# A minibinder against the N-terminal domain of GstB

A tryptophan sat in a loop between a strand and a helix of the target, the N-terminal domain of glutathione S-transferase GstB from Escherichia coli. Around it lay a mixture of nonpolar and charged side chains, the site addressed by a helical minibinder of 67 residues. Nothing was measured experimentally: all structures and binding effects were computational predictions.

Target sequence: MITLWGRNNSTNVKKVLLTLEELELPYEQILAGREFGINHDADFLAMNPNGLVPLLRDDESDLILWESNAIVRYLAAQYGQKR

Starting binder sequence: SREMRRRALLFLARYARREGNVNVLFVVAHAASKLYPGFSYDDVKARIEADPSSFGAEADDLIRLLQ

Modelled complex:
């Protein structure tokens, strides 16, 4: 299961969403950042100490990643051959 | 799996090293600190922030850890 935290109007979040859709990966999105909050909650900060979106958790690899470039590169490397 | 996680982190560490991307390196270091209890994300972050020229050495050390 892939979980993405982020709001749709973030350029960095849009890059991750596009990548997930292009790879045809099932995911759950949790709205976070700006008016949606969450990104400064203790549970979020334990995953990303910078409190920034996007944040991605992949239960298959047991990885939690932030930074849109890291996330996109990870998804491409991990799942880019499954299609 | 732990091996799947290690390989993914190694890929990202090499990407960060090649691109000079410190933010990606911090992501890898944070994840590595969960995998290797003797490895400290906070120490890596502090050393690079104090001396940005240390990025290459820190990235190389992280790559060796993950290999």

In the starting model, helix 1 of the binder ran from target residues E60, D62 and L63 to the target helix bearing A70, R73, Y74 and A77. Helix 2 crossed the tryptophan, W66, and helix 3 reached the nearby target residue P49. Each mutant was made from, and compared with, the best design up to that point, called the parent sequence.

## The surface around W66 and P49

For the mutant with V to I at position 27, the predicted affinity declined sharply. In the parent sequence, V27 of helix 2 nestled against target L65, W66 and A70, whereas the mutant could not be placed reliably on the target. Isoleucine is only one methylene group larger than valine, which suggested that there was little room to spare here. Valine was retained.

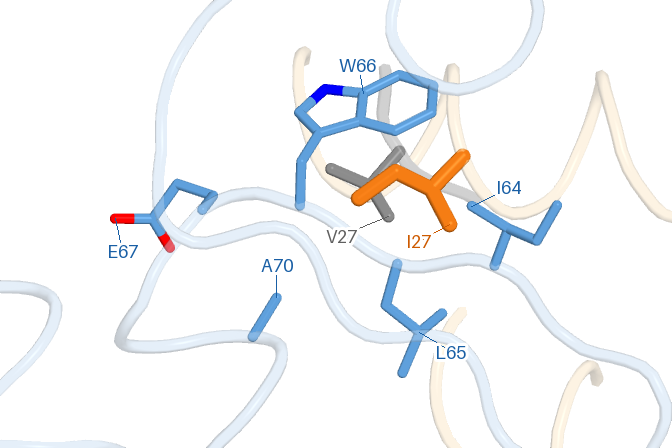
V to I at position 27 beside target L65, W66 and A70, with the old side chain in gray, the new one in orange and target residues in blue. Throughout, dashed lines are the polar contacts of just the one model drawn; the discussion ignores those that don't recur across predictions.

With Y to E at position 41, the binder was expected to bind less tightly. Y41, in helix 3, had rested against target P49. The glutamate found no lasting partner, and binder V27 also lost its contact with target A70. Aromatic rings pair well with the ring of proline, and a flexible, charged side chain was probably a poor substitute. The tyrosine stayed.

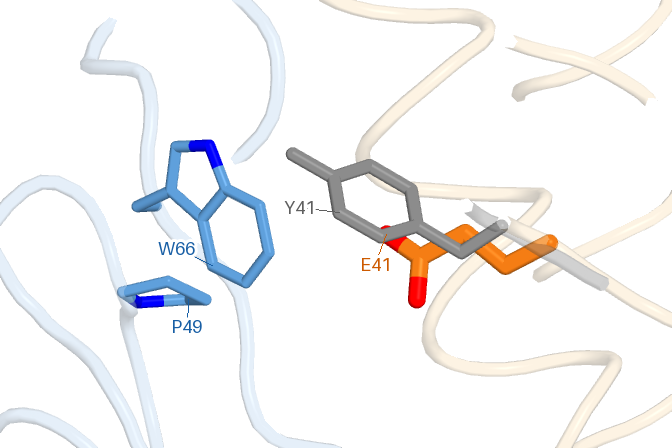
Y to E at position 41, shown with target P49 and W66.

The binder with H to S at position 30 was a far weaker predicted hit than the parent sequence. H30 of helix 2 had lain against both P49 and W66 of the target, and with serine no dependable binding arrangement emerged. A side chain so short may have been unable to span the two rings. The mutation was not kept.

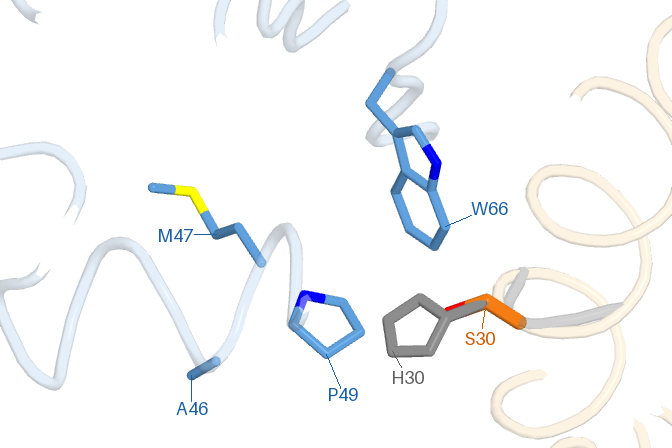
H to S at position 30, with the mutant laid onto the earlier design's pose near target M47, P49 and W66.

## R73 and the margins of the site

With F to D at position 11 and L to H at position 35, the modelled association seemed to improve greatly. F11 of helix 1 had leaned on target R73 and A77, and the aspartate instead formed a salt bridge with R73. In helix 2, L35 had lacked a steady partner, while the histidine touched target D62 and hydrogen-bonded to its backbone.

Elsewhere, binder R5 gained a hydrogen bond to the backbone of target S61, and binder A8 met target Q78. Against these gains, binder N23 parted from target E67, and binder R18 came near the like charge of R73. Either new polar interaction could have helped, and this mutant alone could not divide the credit. Both mutations entered the parent sequence.

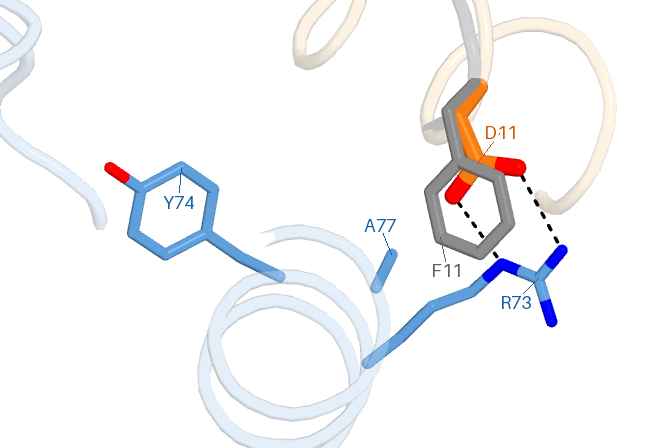
F to D at position 11, shown with target R73, Y74 and A77.

For the mutant with M to I at position 4, the computed affinity declined. M4, near the start of helix 1, had reached among target E60, S61, Q78 and Y79. Isoleucine only grazed E60, S61 and Q78, and binder A8 lost its contact with Q78. The long, flexible methionine apparently reached a surface that a shorter, branched side chain could not, and it was retained.

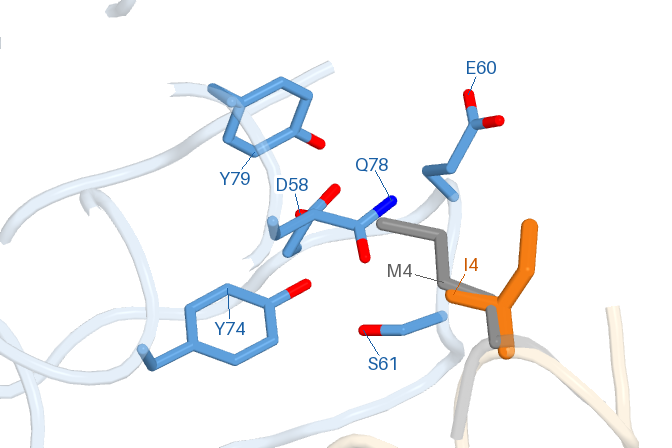
M to I at position 4, shown with target E60, S61, Q78 and Y79.

With D to Y at position 11 and V to W at position 27, the binder was expected to bind much less tightly. The tyrosine lay against target R73 and A77 in place of the salt bridge. The new tryptophan kept contact with target L65 and W66, exchanged A70 for L63, and hydrogen-bonded to the backbone of I64. Binder L12 and H35 no longer pressed against target L65 and D62, respectively, and binder R18 moved away from R73. The lost charge pair, the added bulk or both may have been responsible. Neither mutation was kept.

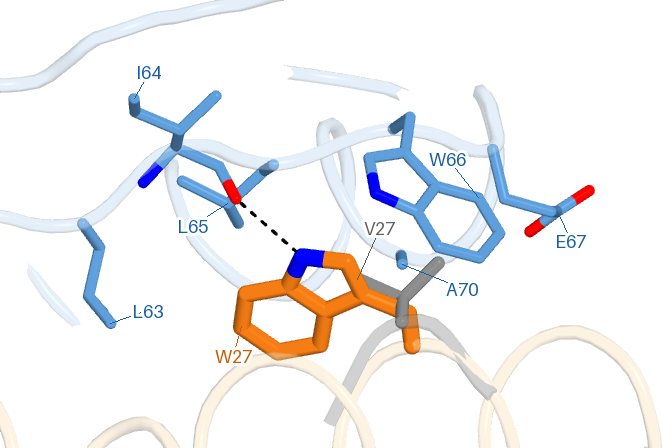
V to W at position 27, shown with target L63, I64, L65, W66 and A70.

The binder with K to W at position 34 was predicted to be a much weaker hit than the parent sequence. K34 of helix 2 had donated a hydrogen bond to the backbone of target A46, and the mutant had no well-defined position on the target. A rigid indole may have been unable to follow the slender lysine to that backbone, or may have crowded its surroundings. Lysine remained.

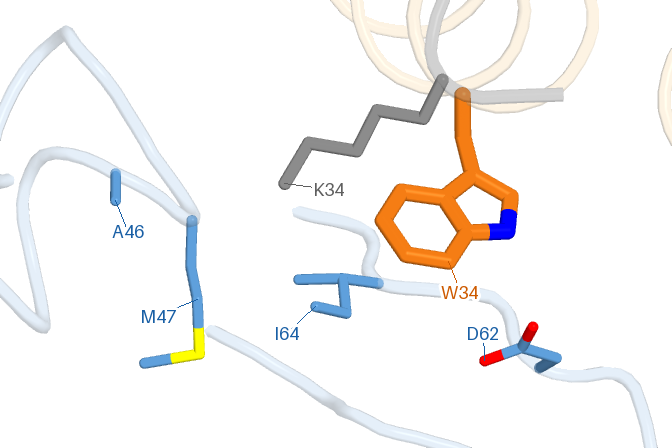
K to W at position 34, with the mutant laid onto the earlier design's pose near target A46, M47, D62 and I64.

With D to F at position 11, the computed association seemed to deteriorate severely. Restoring the original residue removed the salt bridge to target R73 and left the binding mode uncertain. Because binder H35 was still present, this mutant isolated position 11: the aspartate mattered greatly in this background, probably through its charge. Whether H35 added anything alongside it remained open, and both were kept.

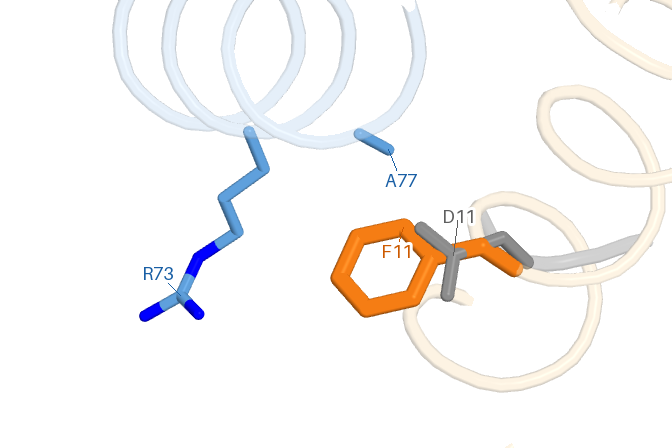
D to F at position 11, shown with target R73 and A77.

For the mutant with E to D at position 49, the predicted affinity improved. Neither residue at this position in helix 3 made sustained contact with the target, and the mutation shortened the side chain without altering its charge. The contacts did not explain the gain. D49 was carried into the parent sequence.

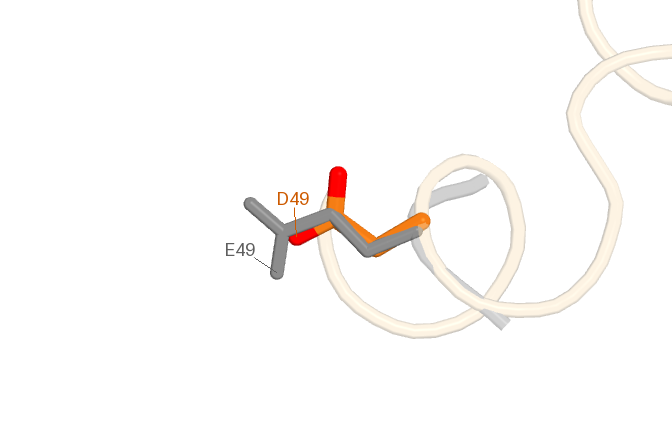
E to D at position 49, with no target residue close enough to be drawn.

## Helix 1 against the target helix

With L to Y at position 12, the binder was expected to bind far less tightly. L12 had fitted among target L65, A70, R73 and Y74. Tyrosine kept those neighbours and added hydrogen bonds to the backbone of A70 and Y74. Earlier in helix 1, however, binder R5 lost its salt bridge with target D62, while binder M4 and A8 parted from target Y79 and Q78, respectively. The larger ring plausibly shifted the helix, costing more than the new bonds returned. Leucine stayed.

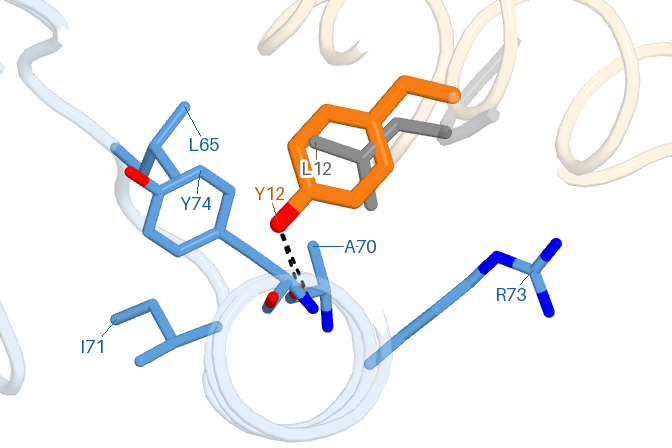
L to Y at position 12, shown with target L65, A70, R73 and Y74.

The binder with D to A at position 11 was a weaker predicted hit than the parent sequence. Alanine gave up the salt bridge to target R73 and made no stable contact in its place. Since it added no bulk, the decline pointed to the value of the carboxylate itself. The steeper fall with phenylalanine suggested a further cost for a large ring. Aspartate was retained.

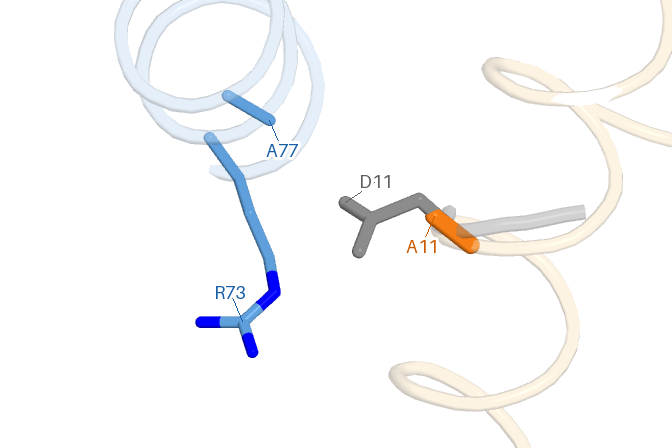
D to A at position 11, shown with target R73 and A77.

## The W66 loop and its neighbours

With V to S at position 27, the modelled association seemed to improve. Valine had made nonpolar contacts with target L65, W66 and A70. Serine stayed against W66 and hydrogen-bonded to its backbone, and binder V24 gained contact with target N69. A small hydroxyl-bearing side chain may have let helix 2 settle more comfortably while satisfying a backbone polar group, a reading consistent with the poor showing of isoleucine. S27 joined the parent sequence.

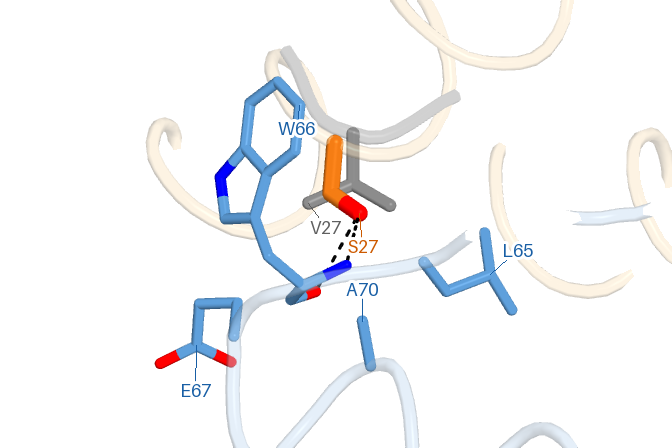
V to S at position 27, shown with target L65, W66, E67 and A70.

For the mutant with A to G at position 31 and Y to A at position 41, the computed affinity declined steeply. A31 of helix 2 had only brushed target L63, I64 and L65, and glycine kept faint contact with L63 and I64. Binder Y41 had by now lain against both P49 and W66 of the target, and alanine held on to neither. Binder N23 and V24 also lost touch with target E67 and N69, respectively. Removing the ring probably hurt, as the earlier glutamate implied, but glycine could also have loosened helix 2. Both mutations were discarded.

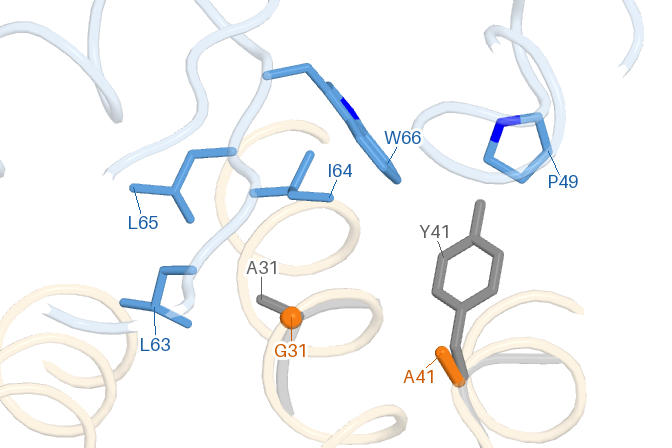
A to G at position 31 and Y to A at position 41, shown with target P49, L63, I64, L65 and W66.

With V to I at position 24, the binder was expected to bind about as tightly as before. V24 of helix 2 had touched target N69 and A70, and isoleucine extended that contact to E67. The extra methylene that had been so costly at position 27 apparently found room here, though without clear benefit. The parent sequence kept valine.

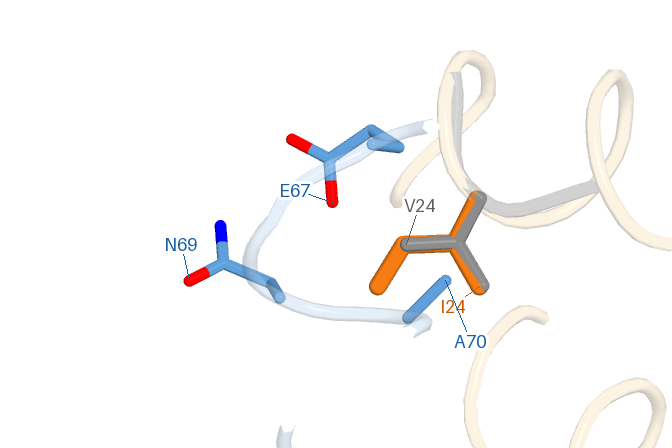
V to I at position 24, shown with target E67, N69 and A70.

The binder with S to D at position 27 was computed to be a far weaker hit than the parent sequence. Aspartate preserved the hydrogen bond to the backbone of target W66, added another to that of E67, and lay against L65, W66 and E67. Yet binder M4, A8 and L12 lost their respective contacts with target Y79, Q78 and Y74. Confining a carboxylate beside the acidic E67 was probably costly, and the local gains appeared to come at the expense of helix 1. Serine stayed.

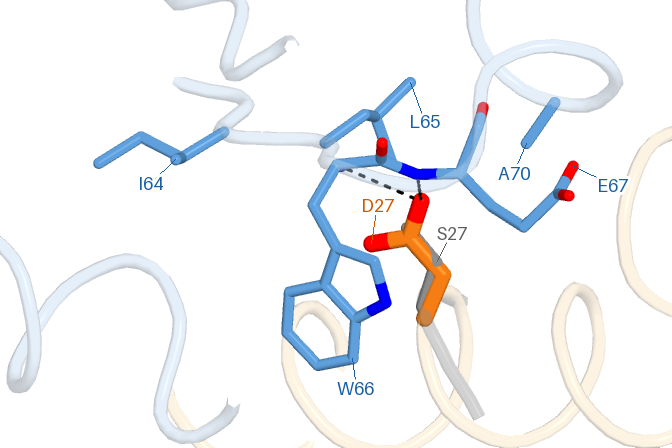
S to D at position 27, shown with target L65, W66 and E67.

With H to F at position 30, the predicted association seemed to hold. H30 had contacted target M47, P49 and W66. Phenylalanine covered the same residues and reached A46, although binder Y41 lost contact with P49. Taken with the serine mutant, this suggested that a flat ring mattered more here than the polar nitrogens of histidine. H30 was retained.

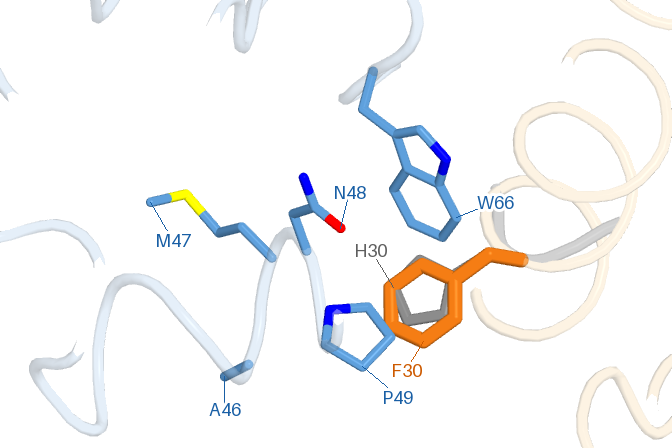
H to F at position 30, shown with target A46, M47, P49 and W66.

## The assembled interface

The best design of the series carried F to D at position 11, V to S at position 27, L to H at position 35 and E to D at position 49. It ranked far above the starting binder in the predictions, and its interface was modelled with confidence.

Final binder sequence: SREMRRRALLDLARYARREGNVNVLFSVAHAASKHYPGFSYDDVKARIDADPSSFGAEADDLIRLLQ

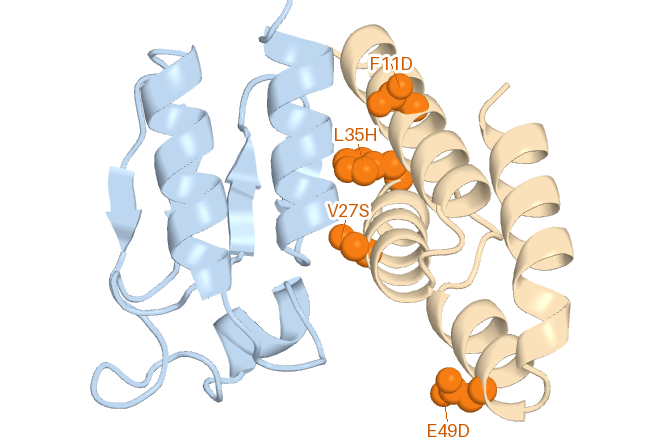
The whole final complex, with the target in pale blue, the binder in pale orange and the side chains that differ from the start as orange spheres.

## What the site asked of a binder

Along helix 1, the predictions favored a long, flexible methionine at position 4, an aspartate at position 11 to pair with target R73, and a leucine at position 12 against target L65, A70 and Y74. Around target W66 and P49, they favored a small, uncharged hydrogen-bonding residue at position 27, a histidine or phenylalanine ring at position 30, and a tyrosine at position 41. Position 24 accepted valine or isoleucine, and lysine was preferred to tryptophan at position 34. Binder H35 reached the backbone of target D62, though its contribution was never isolated, and binder D49 was favored for no visible reason.

The predictions argued against added bulk at positions 12 and 27, a negative charge at positions 27 and 41, and loss of the carboxylate at position 11 or the rings at positions 30 and 41. New hydrogen bonds alone were a poor guide, since mutants that gained them while giving up nonpolar contacts along helix 1 were predicted to bind much more weakly.